The target is a putative toxin-antitoxin system toxin component of the PIN family, from the Patescibacteria group.

Target sequence: MARIKRVVIDTNVWLSALYFSGKPAQVVNLIEDKKMISIISGFILQEIKEKMVINFDTPVYAANATISYISSLSEVASLKGVDFDLRDSDDNQVLETAVVGKCDFLITGDRDLLSLEKYNQVKMITPAQFLANFKI

Starting nanobody, numbered sequentially along the chain: EVQLVESGGGVVQPGRSLRLSCAASGFTFSSYIMSWVRQAPGKGLEWIGDIFTNGFTYYNPSLKSLVTISRDDSTNTLYLQMNSLRAEDTAIYYCAKARRLVPGLYDLWGKGTLVTVSS

Here is the predicted structure of the unmutated complex.
């Protein structure tokens, strides 16, 4: 019997799932159906909110409702500020979220994170690759 | 065929409570965020609150203590409970269906039901 997987979903995958149909949305459906455990941090939540308001012209009340919902679906990890020496400091915090949350997967489209392939037991994977390997 | 129909509006005295209903048909009600929005005479739309597919609710902070949104997926019905009604709560009340996981992206609206708070 396979145990329930623990995943972190990066900001852009969340945004794609929130606004569009597609593979990111299918990953989030699995979280909503409790087929896997979503790990998130305050960093990712704040980045989602900022991009909803700034990049998608979403009213602040709707962004607040959305991050409250995402938080209610997720276990919130507290970051300790570990430096993984990544070029993008935002990628560093997403990776820390996965490490602190003891995640099996970090689901991302970011090429820098994907180029790591794995950190400890955390596997970097795209939404499409995850769904293809997730036997549902 | 695909529609939302509000009901339960009418004239109510200040300080009283009122429960509105919204009957949904023609789509899978349980799969969508539902919201209540109102429009007072001569004013713009004012968002009241949302209820997500798993029952999570989020409210306009100015109305949070006065309203409760609930849903019954077995009867495809959305509800708005309003308490301690005031004259400024006089408005047309609409239910709306969100397109995805972002409230405010509504792709279906009801025709509205009028609530008048008057002594």
């Amino acid at each position: 019997m396979a145990r329930i997987k623990r995943v972190v979903i990066d900001t852009n995958v969340w945004l794609s799932a929130l606004y569009f149909s597609g593979k990111p949305a299918q990953v989030v459906n699995l979280i909503e159906d409790k087929k896997m455990i979503s790990i998130i941090s305050g960093f990712i939540l704040q980045e989602i909110k900022e991009k909803m308001v700034i990049n998608f012209d979403t009213p602040v009340y709707a962004a607040n409702a959305t991050i409250s919902y995402i938080s209610s679906l997720s276990e919130v990890a507290s970051l300790k500020g570990v430096d993984f020496d990544l070029r993008d400091s935002d990628d560093n915090q997403v990776l820390e979220t996965a490490v602190v949350g003891k995640c099996d997967f970090l689901i991302t489209g970011d090429r820098d994170l994907l180029s790591l392939e794995k950190y400890n037991q955390v596997k970097m994977i795209t939404p499409a690759q995850f769904l293809a390997n997730f036997k549902i | 065929e695909v529609q939302l129909v509000e009901s339960g509006g009418g004239v109510v005295q200040p300080g009283r409570s009122l429960r509105l209903s919204c009957a949904a048909s023609g789509f899978t009600f349980s799969s969508y965020i539902m919201s209540w929005v109102r429009q007072a005479p001569g004013k713009g739309l004012e968002w009241i609150g949302d209820i997500f597919t798993n029952g999570f609710t989020y409210y306009n902070p100015s109305l949070k203590s006065l309203v409760t949104i609930s849903r019954d997926d077995s009867t495809n019905t959305l509800y708005l409970q309003m308490n301690s009604l005031r004259a400024e709560d006089t408005a047309i009340y609409y239910c709306a269906k969100a397109r995805r996981l972002v409230p405010g992206l509504y792709d279906l609206w009801g025709k509205g039901t009028l609530v008048t708070v008057s002594s």

Every structure and outcome here is computed, and none is measured.

## Design 1: position 103

With serine in place of Pro103 in CDR3, the nanobody performs about as well in silico as the starting design, which remains the reference. Proline rests against the target's Ala62, whereas serine only grazes Ala62 and Tyr61. The ring's packing therefore seems to contribute little.

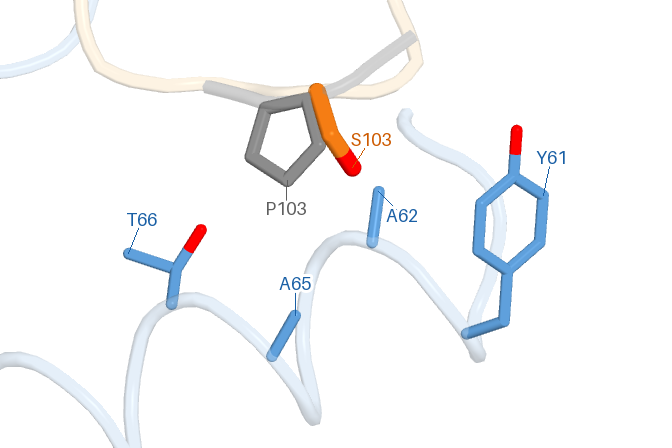
Serine (orange) in place of Pro103 (gray), with target residues Tyr61, Ala62, Ala65 and Thr66 in blue. Throughout, dashed lines are the polar contacts of just the one model drawn; the text counts only contacts that most of the models share.

## Design 2: position 101

Aspartate in place of Leu101 in CDR3 makes a far poorer predicted binder. Leucine lies against the target's Leu18, and the variant has no reliably predicted pose. A carboxylate is probably costly to strip of water beside this nonpolar partner.

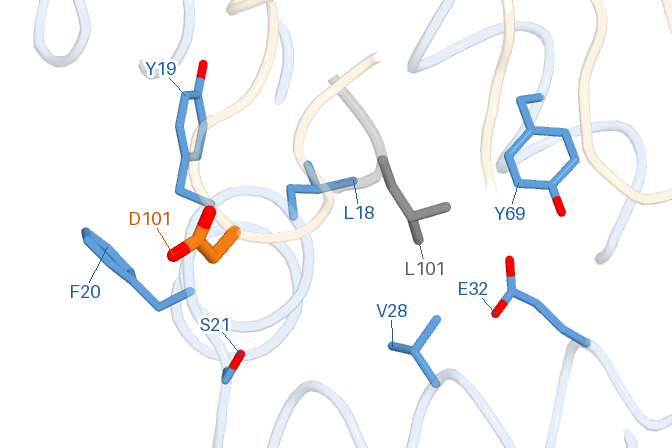
Aspartate in place of Leu101, laid onto the reference pose, with target residues including Leu18, Tyr19 and Glu32.

## Design 3: position 99

Leucine in place of Arg99 in CDR3 leaves the modelled interface about as good as before, and the reference stands. Arginine hydrogen-bonds to the backbone of the target's Tyr19, while leucine finds no lasting partner. That bond appears dispensable, perhaps because water can substitute for it.

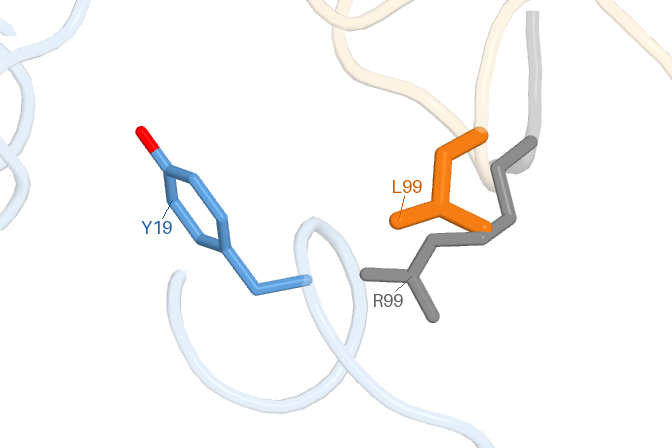
Leucine in place of Arg99, with the target's Tyr19.

## Design 4: position 56

Asparagine in place of Phe56 in CDR2 roughly matches the reference in silico, without displacing it. Packing against the target's Ser68, Tyr69 and Ser72 gives way to a hydrogen bond with Ser72. The binder's Tyr58 leaves target Asn64 but bonds to the backbone of target Tyr69. The binder's Leu101 gains packing against that tyrosine and bonds through its own backbone to target Thr66. These gains plausibly offset the lost ring.

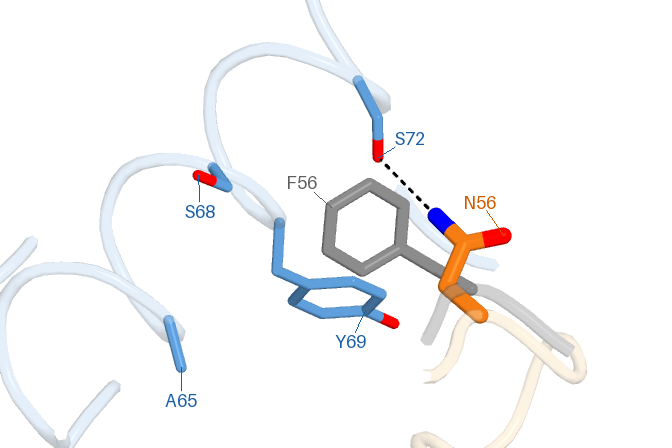
Asparagine in place of Phe56, with the target's Ser68, Tyr69 and Ser72.

## Design 5: position 58

The modelled interface deteriorates with glycine in place of Tyr58 in CDR2. Tyrosine spans Asn64, Ala65 and Ser68 on a target helix, and glycine keeps none of these contacts. Losing that broad surface is the likely cost.

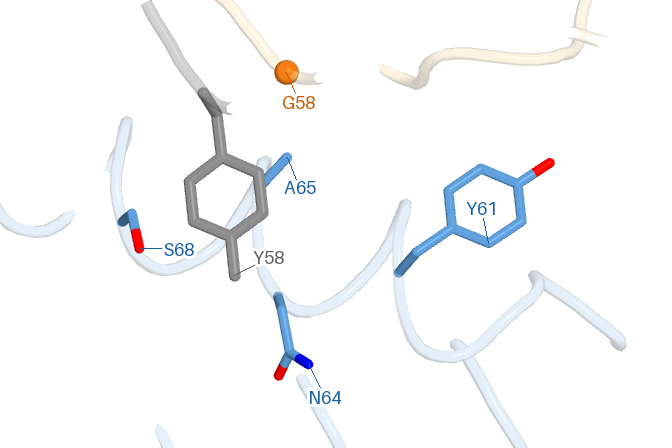
Glycine in place of Tyr58, with the target's Asn64, Ala65 and Ser68.

## Design 6: position 58

Phenylalanine in place of Tyr58 underperforms the reference in silico. The ring still meets the target's Asn64 and Ala65 but no longer Ser68. Since only the hydroxyl is removed, its reach or polarity seems to matter on this partly polar surface.

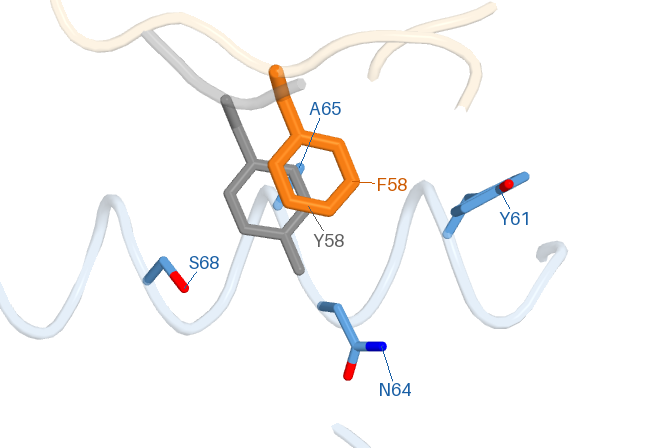
Phenylalanine in place of Tyr58, with the target's Asn64, Ala65 and Ser68.

## Design 7: position 56

Valine in place of Phe56 gives a poorer predicted binder. The position loses its hold on the target's Ser68, Tyr69 and Ser72. Elsewhere, binder Phe52 gains contact with target Thr66, and binder Tyr58 loses target Asn64. Valine probably falls short because it offers neither phenylalanine's reach nor asparagine's hydrogen bond.

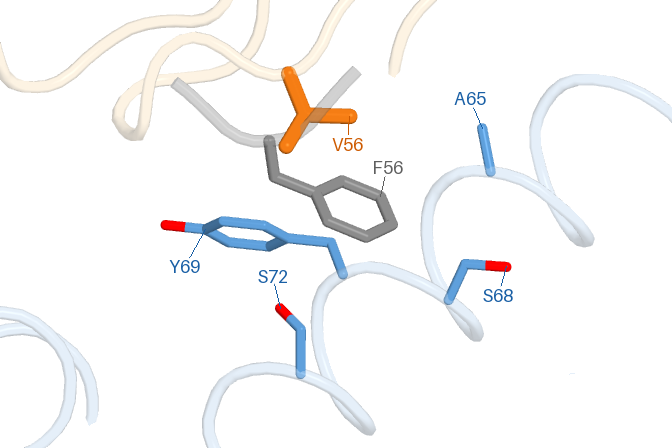
Valine in place of Phe56, with the target's Ser68, Tyr69 and Ser72.

## Design 8: position 50

Leucine in place of Asp50 in CDR2 gives a better predicted binder, which becomes the reference. Aspartate only brushes the target's Ala65, whereas leucine settles against both Ala65 and Tyr61. A methyl group and an aromatic ring presumably suit a hydrocarbon neighbour better than a charged one. In CDR3, Arg100 trades a hydrogen bond to the backbone of target Ala17 for a salt bridge with target Glu32, and Val102 loses contact with target Met52.

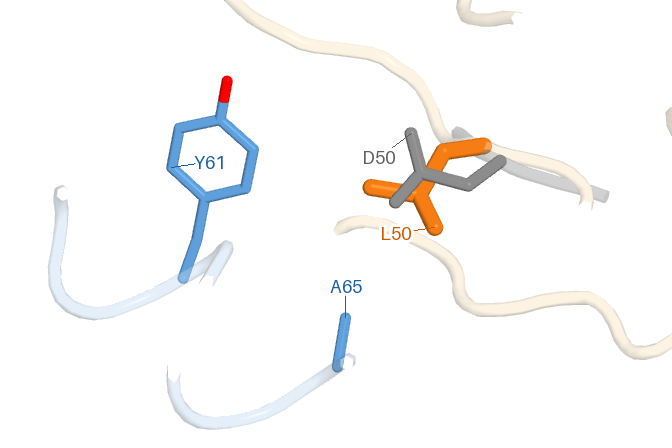
Leucine in place of Asp50, with the target's Tyr61 and Ala65.

## Design 9: position 33

With leucine in place of Ile33 in CDR1, the design underperforms the new reference in silico. Neither isomer consistently touches the target. The binder's Arg100, however, gives up its salt bridge with target Glu32, bonding instead to the backbones of target Ala17 and Phe20 and packing against the latter. The effect may be indirect, through loop arrangement.

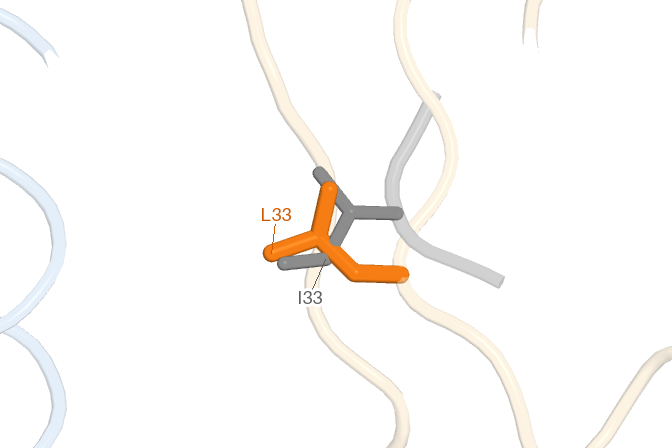
Leucine in place of Ile33, with no target residue close enough to draw.

## Design 10: position 52

Asparagine in place of Phe52 in CDR2 makes the modelled interface deteriorate sharply. Phenylalanine lies against the target's Ala65 and Tyr69, but asparagine merely skims its Glu32 and Asp33 in a shifted pose. Binder residues Trp47, Asn54 and Pro103 gain contacts, while Phe56, Tyr58 and Arg99 lose some. The ring appears to hold the nanobody in register on the helix.

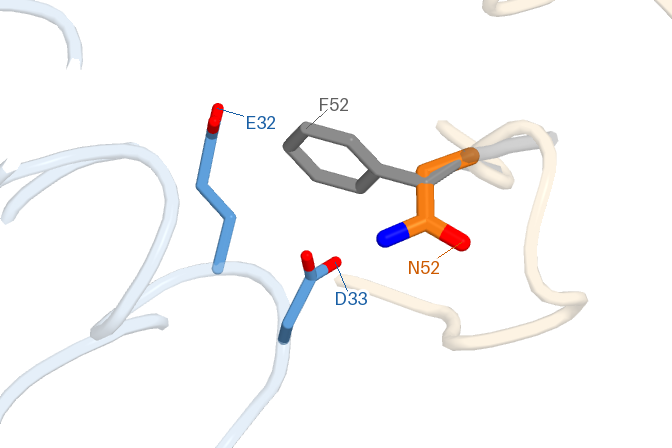
Asparagine in place of Phe52, with the reference laid onto the new pose beside the target's Glu32 and Asp33.

## Design 11: position 104

The design with isoleucine in place of Gly104 in CDR3 is a far poorer predicted binder. Glycine scarcely reaches the target's Pro59, Tyr61 and Ala62, while isoleucine packs against all of them and target Thr58. The added contacts do not explain the result. Possibly the loop needs glycine's small size or backbone freedom.

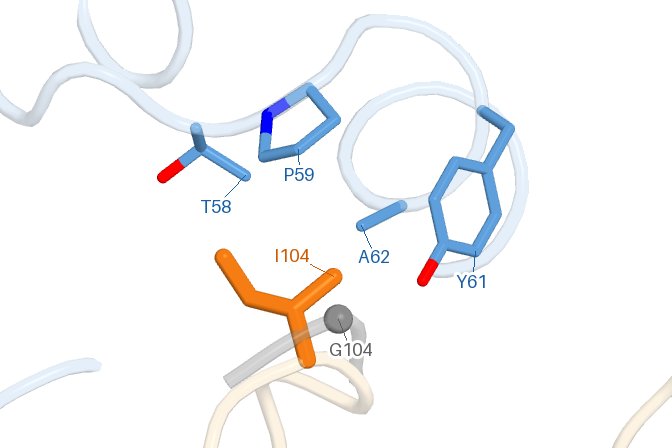
Isoleucine in place of Gly104, with the target's Thr58, Pro59, Tyr61 and Ala62.

## Design 12: position 58

Threonine in place of Tyr58 underperforms in silico. It keeps contact with the target's Ala65 but loses Asn64 and Ser68. Taken with glycine and phenylalanine, this suggests that the position needs ring and hydroxyl together.

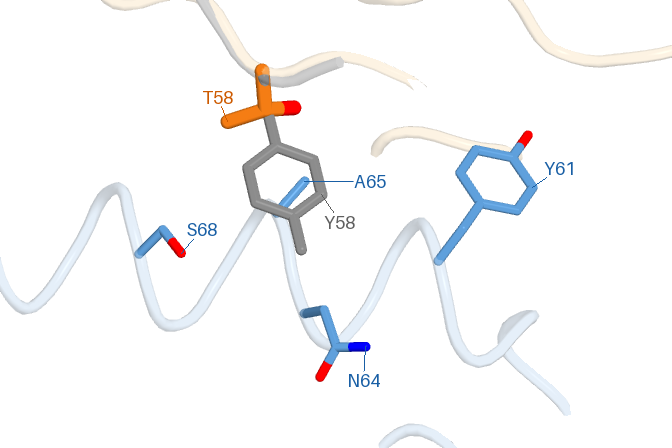
Threonine in place of Tyr58, with the target's Asn64, Ala65 and Ser68.

## Design 13: position 54

With serine in place of Asn54 in CDR2, the modelled interface improves, and this design, which retains Leu50, becomes the reference. Asparagine simply rests against the target's Tyr69, whereas serine also hydrogen-bonds to it, probably because its short side chain positions the hydroxyl well. In CDR3, the backbone of Leu101 gains a hydrogen bond to target Thr66, and Val102 regains contact with target Met52.

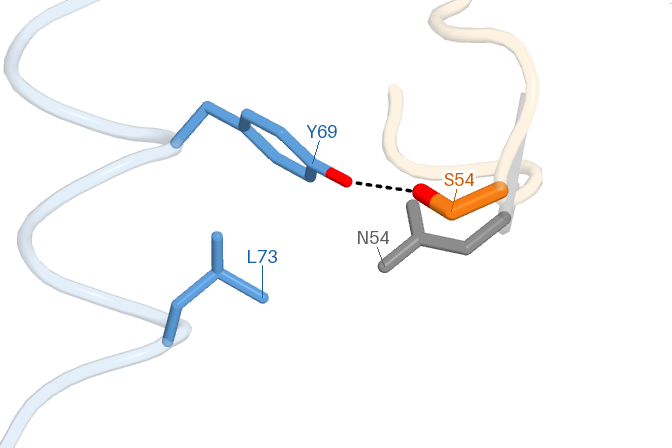
Serine in place of Asn54, with the target's Tyr69 and Leu73.

## Design 14: position 50

Aspartate in place of Leu50, restoring the starting residue, underperforms the reference by a wide margin in silico. Packing against the target's Ala65 dwindles to a glancing touch. The preference for a nonpolar side chain apparently persists with Ser54 in the binder.

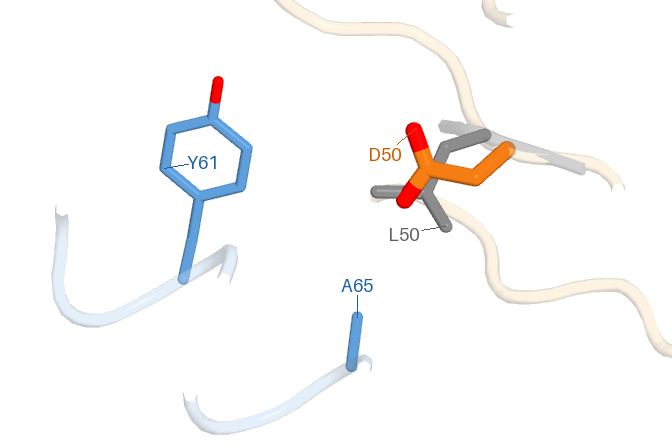
Aspartate in place of Leu50, with the target's Tyr61 and Ala65.

## Design 15: position 53

Leucine in place of Thr53 in CDR2 yields a much poorer predicted binder. Neither residue has a stable target contact, yet packing is lost between binder Ser54 and target Tyr69, and between binder Val102 and target Met52. Threonine may support a loop shape that the larger, nonpolar leucine disturbs.

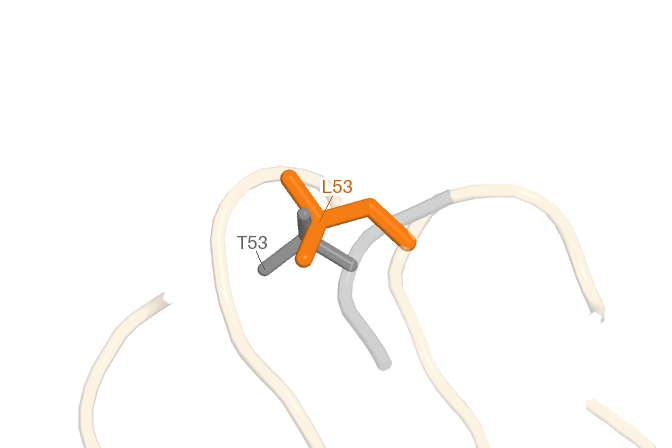
Leucine in place of Thr53, with no target residue close enough to draw.

## Design 16: position 52

The modelled interface deteriorates severely with methionine in place of Phe52. The reference sets its ring against the target's Ala65 and Tyr69, while the variant cannot be placed with confidence. Since both asparagine and methionine fall short, a rigid aromatic face seems to matter beyond hydrophobicity alone.

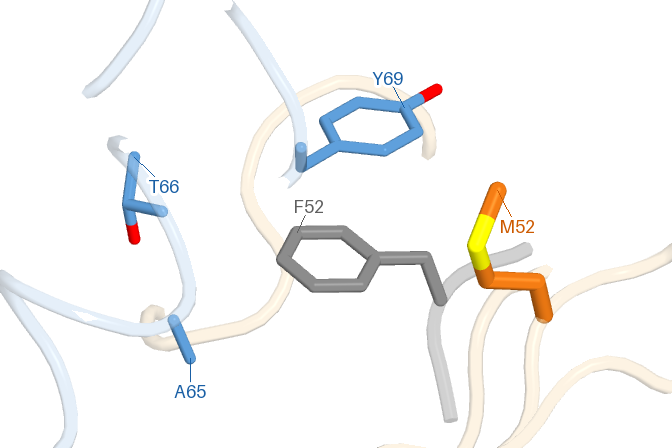
Methionine in place of Phe52, with the target's Ala65, Thr66 and Tyr69.

## What the predictions favor

The best overall is design 13, with leucine in place of Asp50 and serine in place of Asn54. It is a far better predicted binder than the start, and its interface is modelled with confidence.

Final sequence: EVQLVESGGGVVQPGRSLRLSCAASGFTFSSYIMSWVRQAPGKGLEWIGLIFTSGFTYYNPSLKSLVTISRDDSTNTLYLQMNSLRAEDTAIYYCAKARRLVPGLYDLWGKGTLVTVSS

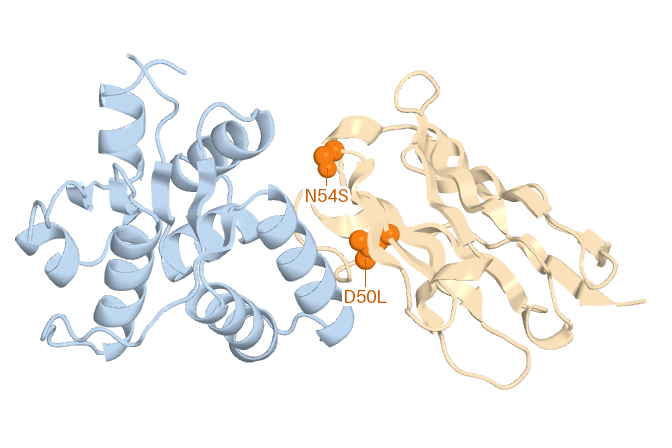
The final complex, with the target pale blue, the binder pale orange and its Leu50 and Ser54 side chains as orange spheres.

Along the target helix from Tyr61 to Ser72, the predictions favor a binder with nonpolar leucine at 50, an aromatic ring at 52, a small hydrogen-bonding residue at 54 and tyrosine at 58. Position 56 accepts either phenylalanine's packing or asparagine's hydrogen bond. The binder's Trp47 and Tyr106 also meet target Tyr61, though neither is varied here.

In CDR3, the favored design sets hydrophobic Leu101 and Val102 against the patch around target Leu18, and Arg100 against target Asn29 and Glu32. Of these binder residues, only Leu101 is tested directly. The binder's Arg99 and Pro103 each tolerate the replacement tried.

The predictions disfavor aspartate at binder positions 50 and 101, loss of the ring at 52, trimming of Tyr58, valine at 56 and bulk at 104. They also favor keeping the binder's Ile33 and Thr53, which appear to matter without steadily touching the target.